# Editing a nanobody against a bacterial PIN domain protein

An isoleucine in a loop of the target, a bacterial PIN domain-containing protein, touches three side chains of the starting nanobody at once. Around it lie a helical patch rich in basic residues and a short strand near the C-terminus.

Target sequence: MAFLLDSNIIIYSYSSEYEYLRALIVDESCIVSEISRVEVLGYHKLKKEEEKYVKDVFKYAPIIVPDEDVFDRAIEIRKKYNLKLGDSLIAATASVHDLEIYTRNLGDFERVIGLKCFNPIH

Starting nanobody: EVQLVESGGGLVQPGGSLTLSCAASGFTFSLYQMAWYRQAPGKKRELVAGINRYGILEYMDSVKGRFTISRDNAKNSVYLQMNSLRAEDTAVYYCATIQSGDYYGRSRSDILWGQGTLVTVSS

Predicted complex (target, then binder):
């Protein structure tokens, strides 16, 4: 089953403490979102070496460009479950594309009915 | 051990009504989302209706206004009232819950299924 990385998993995979997460990024089933590319690469305090690493992640992994179906679902999720904008877009992407979400924040995503989540952090 | 036991399936004519019930045990029922899924022959299992711990509801578009999900936390039960049934509603209906469990020291959501109950809508 294919899986979608939450933005924070991508960030953590840079650090030496969570280096084992890099195996997820090269996994054939790994998918990322353009929403995450904006969130991670658009961070104003992003360090130069971090930026280089993250650009490579978004170059390697298959990337989903959210379409109208994803945005429509995100509107529903945000209204119904009171999730933050970024989380609503990630949850909607997973819902529309039938993906499991890899995230540290299971609590927020578990509110969304039918969504499968995994925390890959030890 | 988590157990979900469905009942109430059967044969019904188009336009008819049917109520599905699911008795749950082995977990603190009020803390977890409950849902009904269905699977027609040769098709993927799909979410029909769900209700989370806060009472927020989900319905697939084709059943909105016809089906109603409800839960009774005192009886550890979830129900699906199905009205204005159509031939396309013919499927095996599964009660389900999603729970976080241990996965090699990490947390993973998993869908836990009942055995299913057959609903046939036919003239």
């Amino acid at each position: 089953m294919a899986f979608l990385l939450d933005s924070n998993i991508i960030i953590y995979s840079y650090s030496s403490e969570y280096e084992y997460l890099r195996a997820l990024i090269v996994d054939e089933s790994c998918i990322v979102s353009e929403i995450s590319r904006v969130e991670v690469l658009g961070y104003h305090k992003l360090k130069k070496e971090e930026e280089k690493y993250v650009k490579d992640v978004f170059k390697y992994a298959p990337i989903i460009v959210p379409d109208e179906d994803v945005f429509d679902r995100a509107i529903e999720i945000r209204k119904k479950y009171n999730l933050k904008l970024g989380d609503s877009l990630i949850a909607a992407t997973a819902s529309v594309h039938d993906l499991e979400i890899y995230t540290r924040n299971l609590g927020d995503f578990e509110r969304v009915i039918g969504l499968k989540c995994f925390n890959p952090i030890h | 051990e988590v157990q979900l036991v469905e009942s109430g399936g059967g044969l019904v004519q188009p336009g008819g009504s049917l109520t599905l019930s699911c008795a749950a045990s082995g977990f603190t029922f009020s803390l977890y989302q409950m849902a009904w899924y269905r699977q027609a022959p040769g098709k993927k299992r799909e979410l029909v209706a769900g209700i989370n711990r806060y009472g927020i509801l989900e319905y697939m578009d084709s059943v909105k206004g016809r089906f109603t999900i409800s839960r009774d936390n005192a009886k550890n039960s979830v129900y699906l009232q199905m009205n204005s049934l159509r031939a396309e509603d013919t499927a095996v209906y599964y009660c389900a819950t999603i729970q976080s469990g241990d996965y090699y020291g990490r947390s993973r959501s998993d869908i836990l299924w009942g055995q299913g109950t057959l609903v046939t809508v036919s003239s």

Every structure and every effect on binding here comes from computation, not experiment. Residues are numbered sequentially along each chain, not by an antibody scheme.

At the start, the binder's CDR2 faces target R73, K80, Y81, R111 and that isoleucine, I113, while CDR3 follows the target from G114 to H122. Each variant is compared with the parent sequence, the best design so far.

## E58D

In which direction, if any, does E58D move binding? Neither way, by prediction. The shorter acid keeps its salt bridges to target R73 and K80 and its contact with I113, but loses Y81. Keeping the charge appears sufficient, and the parent sequence stays.

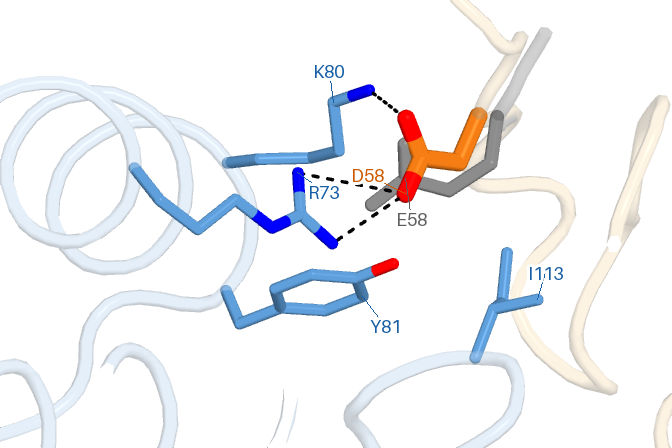
E58D beside target R73, K80, Y81 and I113, with the old side chain gray, the new one orange and target residues blue. The close-ups each come from a single predicted structure, whose polar contacts are dashed; only those that persist from model to model count as bonds in the text.

## D102N+R108H

Weaker or stronger: the binder with D102N+R108H? Stronger, in the model. Binder N102 grazes target F118 and N119, where D102 has no steady contact. Binder H108 only brushes target E100 and F118, giving up arginine's salt bridge to E100 and hydrogen bond to Y102.

Elsewhere, binder I98 gains packing against target K116, and binder S100 against target L106 and E110, while some other contacts lapse. CDR3 may be settling differently, but neither edit can be credited alone. Both are carried forward.

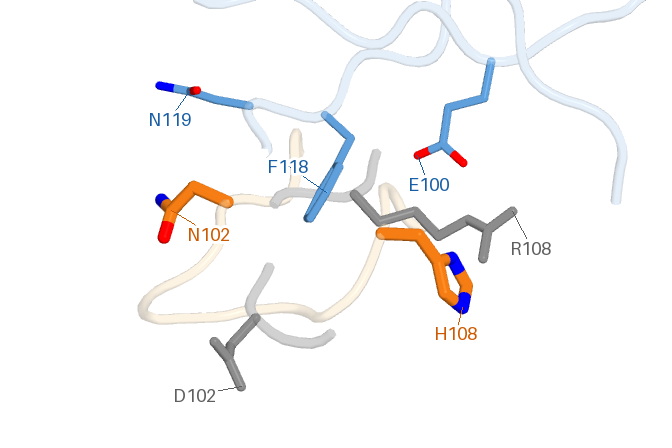
D102N+R108H near target E100, F118 and N119, with the old binder overlaid on the new pose.

## S100R

Could S100R give the binder a tighter hold? No, the predicted hold is far looser. Serine nestles against target L106, E110 and C117 and hydrogen-bonds to E110. Arginine may be too large for that space, though the variant cannot be placed reliably enough to tell. The edit is dropped.

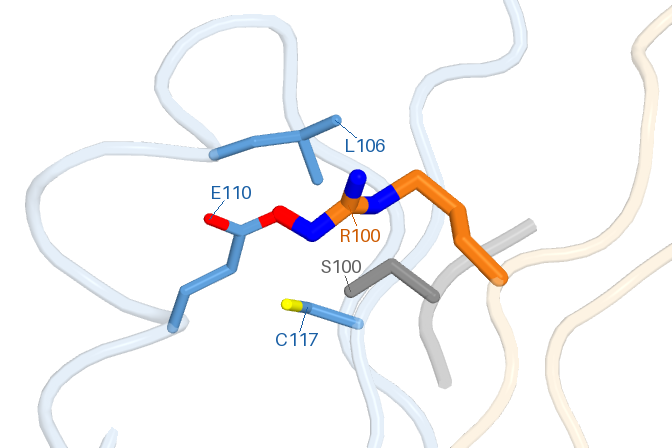
S100R with target L106, E110 and C117.

## Y54E

Is Y54E a good or a bad idea for binding? Good: predicted affinity rises. Tyrosine rests against target R111, and glutamate keeps that contact while adding a salt bridge. Binder Q33 also gains hydrogen bonds to the backbone of target E110 and V112. Charge pairing plausibly seats this region better, and Y54E joins the parent sequence.

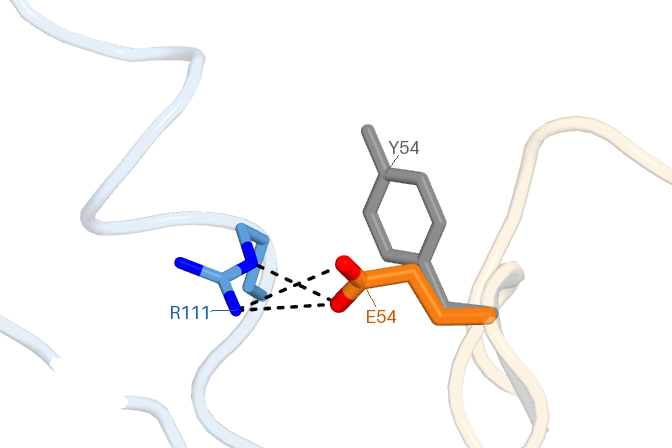
Y54E beside target R111.

## I56D

Does I56D weaken or strengthen binding? It weakens it, according to the calculation. Isoleucine lies against target K80 and Y81. Aspartate keeps Y81 and pairs with target R111, while binder E54 loses its own bridge to that arginine. The two acids may compete for one partner, sacrificing a hydrophobic side chain for no extra bridge. The parent sequence keeps I56.

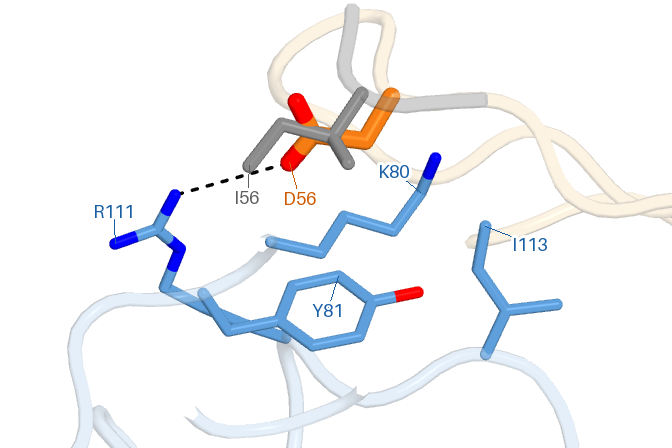
I56D among target K80, Y81, R111 and I113.

## Y103R

Does Y103R affect how the binder binds? It doesn't appear to in the prediction. Tyrosine touches target H122 and shares a backbone hydrogen bond with N119. Arginine instead reaches target L106 and forms a salt bridge with E110, while binder S109 loses its backbone bond to target E100. Gains and losses may cancel, and the edit is not kept.

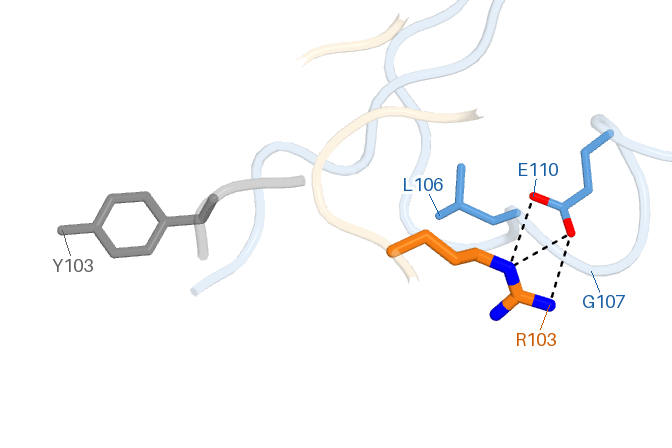
Y103R near target L106, G107 and E110, with the old binder overlaid on the new pose.

## I111L

Which way does binding shift with I111L? No real shift is predicted. Binder I111 leans on target K116, which leucine hardly reaches. That contact seems to contribute little, and the parent sequence stands.

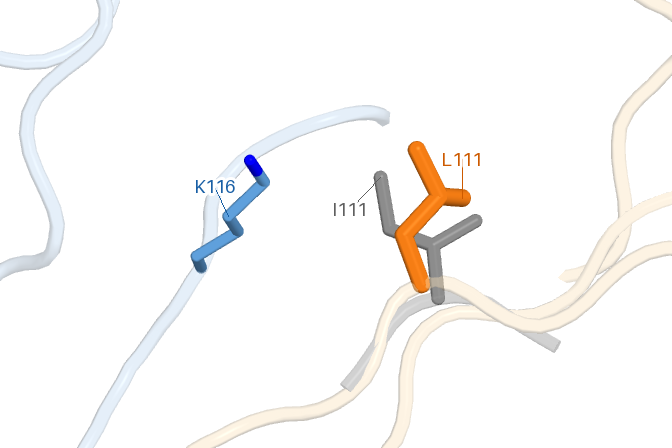
I111L beside target K116.

## Y103N

Is the binder weaker or stronger with Y103N? Neither, as modelled. Asparagine gives up the backbone bond to target N119 and the packing on H122, only skimming that stretch. With two unlike replacements tolerated, the binder's ring looks dispensable, though Y103 stays.

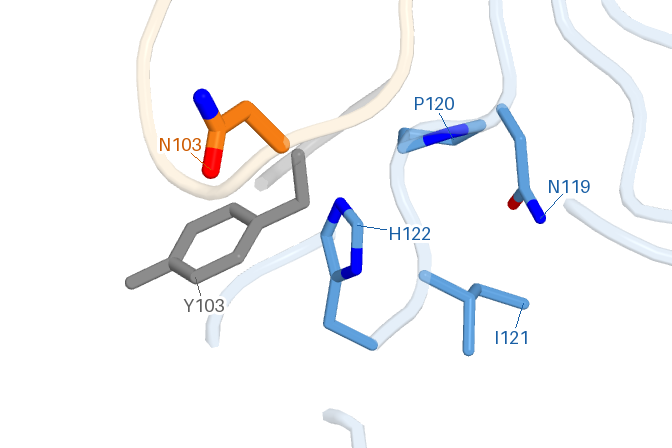
Y103N with target N119, P120, I121 and H122.

## L57I

Could L57I tighten the binder's grip? Yes, a tighter grip is predicted. Both residues hydrogen-bond to target K80 through their backbone, so the contacts do not explain the gain. Isoleucine's β-branched side chain generally favors an extended backbone and might steady this segment. L57I is carried forward.

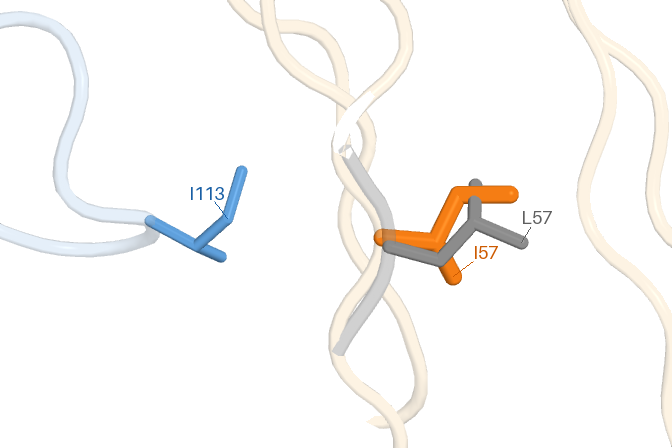
L57I with target I113.

## E58R

How about E58R: good or bad for binding? Bad, as computed binding drops. Glutamate forms a salt bridge with target R73 and a hydrogen bond with Y81. Arginine loses both and brings a positive charge close to R73. A new hydrogen bond to the backbone of target I113 apparently cannot compensate, and the binder keeps E58.

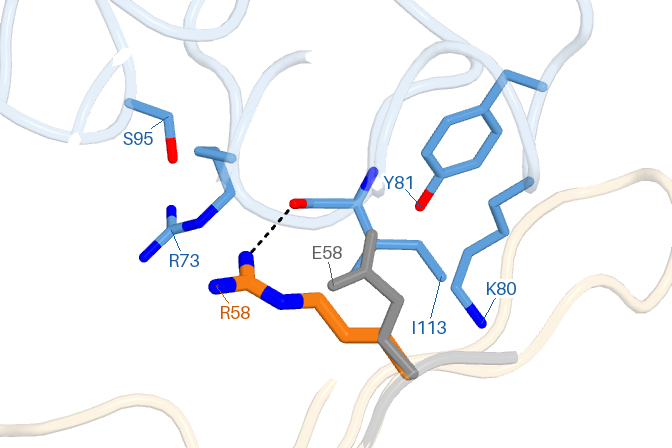
E58R among target R73, K80, Y81, S95 and I113.

## S107G

Does S107G strengthen binding or weaken it? Neither; predicted binding is steady. Serine and glycine alike only graze target F118, so there seems little to lose. Binder S100 stops packing against target E110 without evident cost. The parent sequence is unchanged.

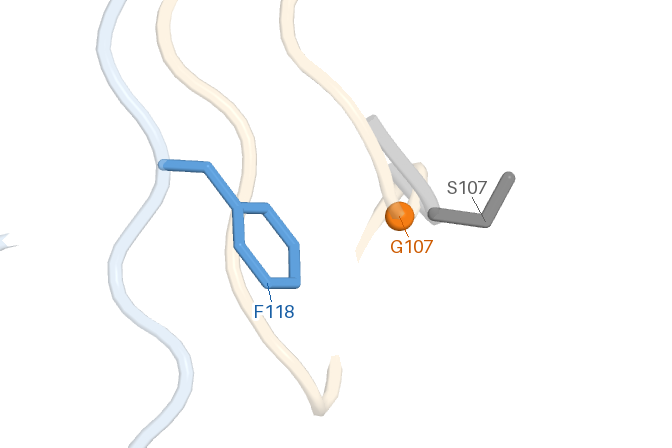
S107G beside target F118.

## G101R+H108R

Does G101R+H108R make a difference to binding? It seems to: modelled binding weakens greatly. Binder G101 pairs its backbone with those of target C117 and N119, whereas R101 makes no lasting contact here. Binder R108 regains its salt bridge to target E100 and packing on F118, but binder I98 comes away from target G114 and K116.

Losing the backbone pairing and this packing may outweigh the gains, though the blame cannot be assigned to one edit. Both are discarded.

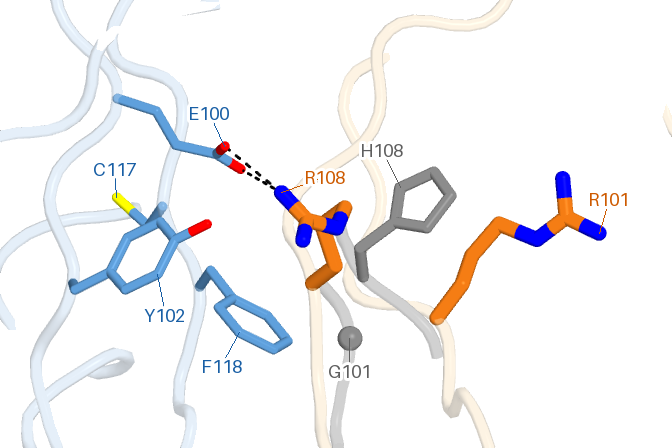
G101R+H108R near target E100, Y102, C117 and F118, with the old binder overlaid on the new pose.

## G101R+G105S

In which direction does G101R+G105S take binding? In neither, the model suggests. This time binder R101 keeps both backbone bonds, bridges to target E100 and rests on F118. Binder S109 loses its hydrogen bonds to target E100 and packing on K116, and binder position 105 has no steady contact before or after.

Arginine can therefore be tolerated at 101, which hints that the preceding loss involves H108R or the two arginines together. Neither edit is kept.

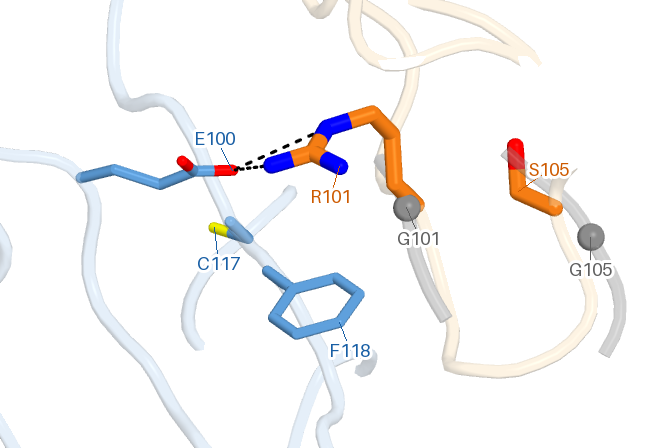
G101R+G105S with target E100, C117 and F118.

## Y32N

Stronger or weaker with Y32N? Neither is expected. This CDR1 position makes no steady contact with the target as tyrosine or asparagine, which fits the lack of effect. The parent sequence keeps Y32.

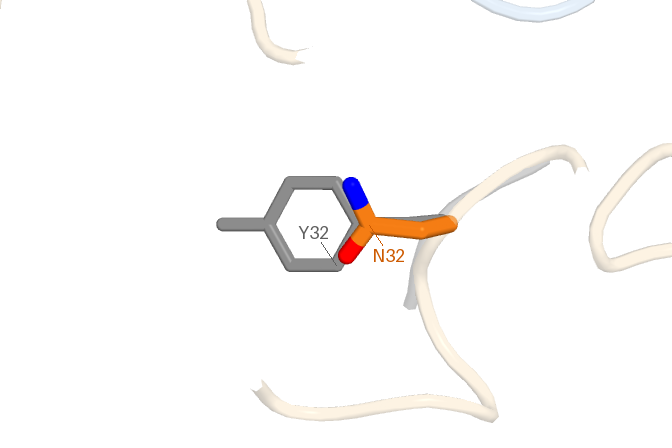
Y32N, with no target residue close enough to draw.

## N52R

Might N52R give a firmer hold on the target? No, the computed hold is much looser. Binder N52 hydrogen-bonds to the backbone of target R111. The variant has no dependable bound structure, so it is only an inference that arginine is too long for this close approach. The edit is dropped.

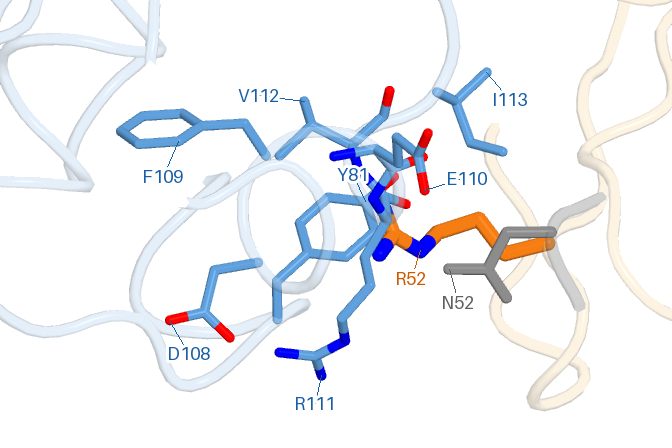
N52R overlaid on the earlier design's pose, near target Y81 and D108 through I113.

## S109N

Is S109N a good move or a bad one? A bad one: predicted binding falls. Serine hydrogen-bonds to target E100 through both backbone and side chain and touches K116, while asparagine holds no steady contact. Yet G101R+G105S sheds those interactions without penalty, perhaps because binder R101 engages target E100 instead. The binder keeps S109.

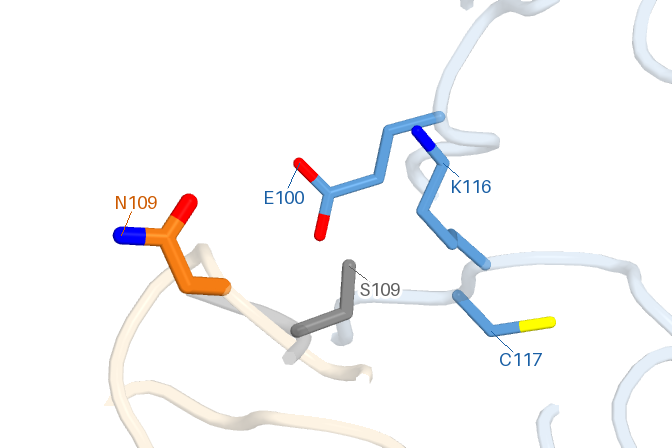
S109N with target E100, K116 and C117.

## S100R on the updated parent sequence

With Y54E and L57I in place, does S100R weaken or strengthen binding? It again weakens predicted binding sharply. Arginine now forms a salt bridge with target E110 but lacks serine's contacts with L106 and C117. A close fit seems to matter more here than charge pairing, and binder S100 stays.

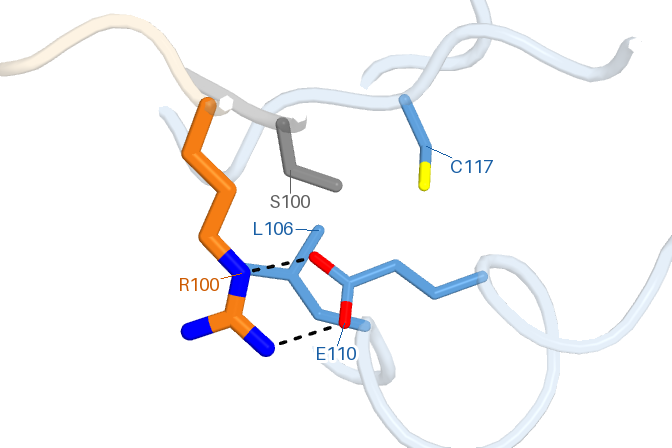
S100R beside target L106, E110 and C117.

## I56L

Does I56L alter binding? Not noticeably, in the calculation. Leucine keeps target Y81 but loses K80, and binder Q33 loses its bond to the backbone of target V112. I56D shares both losses, so its penalty more likely comes from putting an acid here. The parent sequence stands.

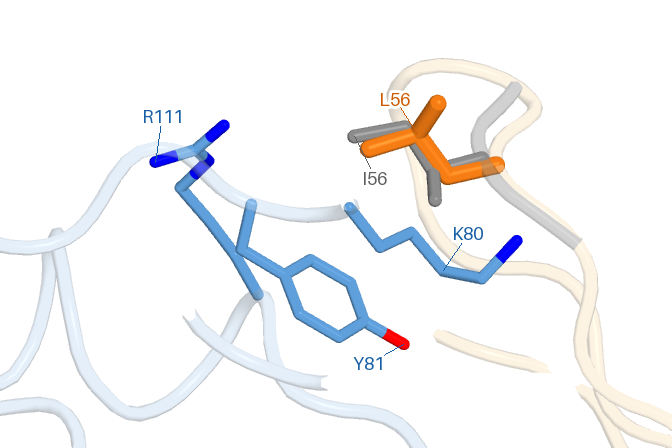
I56L with target K80, Y81 and R111.

## The design with Y54E+L57I+D102N+R108H

The best design carries these four edits and is predicted to bind far better than the start, with a confidently modelled interface.

Final sequence: EVQLVESGGGLVQPGGSLTLSCAASGFTFSLYQMAWYRQAPGKKRELVAGINREGIIEYMDSVKGRFTISRDNAKNSVYLQMNSLRAEDTAVYYCATIQSGNYYGRSHSDILWGQGTLVTVSS

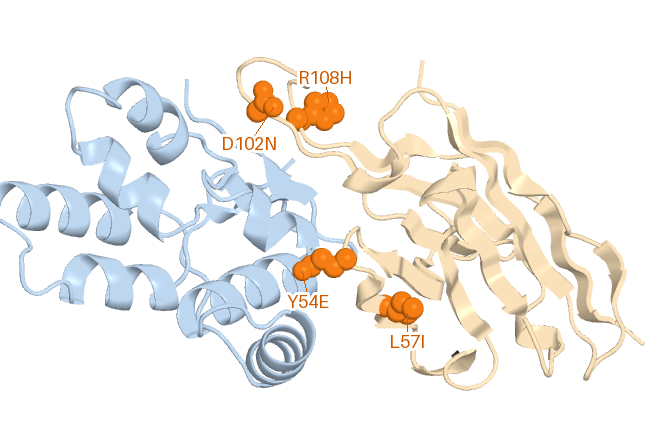
The whole final complex, with the target pale blue, the binder pale orange and the side chains that differ from the start as orange spheres.

## What this target wants

In CDR2, the predictions favor well-placed acids: binder E54 opposite target R111, and glutamate or aspartate at binder 58 opposite target R73. Between them, they favor a hydrophobic residue at 56, against target Y81, and isoleucine over leucine at 57. Binder N52 and the unedited Q33 of CDR1 supply amides that bond to the target backbone around I113.

In CDR3, the predictions favor small residues lying close to the target: binder S100 against target L106, E110 and C117, and binder S109 at target E100. They also favor keeping the backbone of binder 101 paired with target C117 and N119, and keeping binder N102 and H108 together. Binder positions 32, 103, 107 and 111 tolerate the replacements tried.

The predictions argue against arginine at binder 52, 58 or 100, aspartate at 56, asparagine at 109, and arginines at both 101 and 108. They favor a new salt bridge where it adds to the existing fit without displacing it.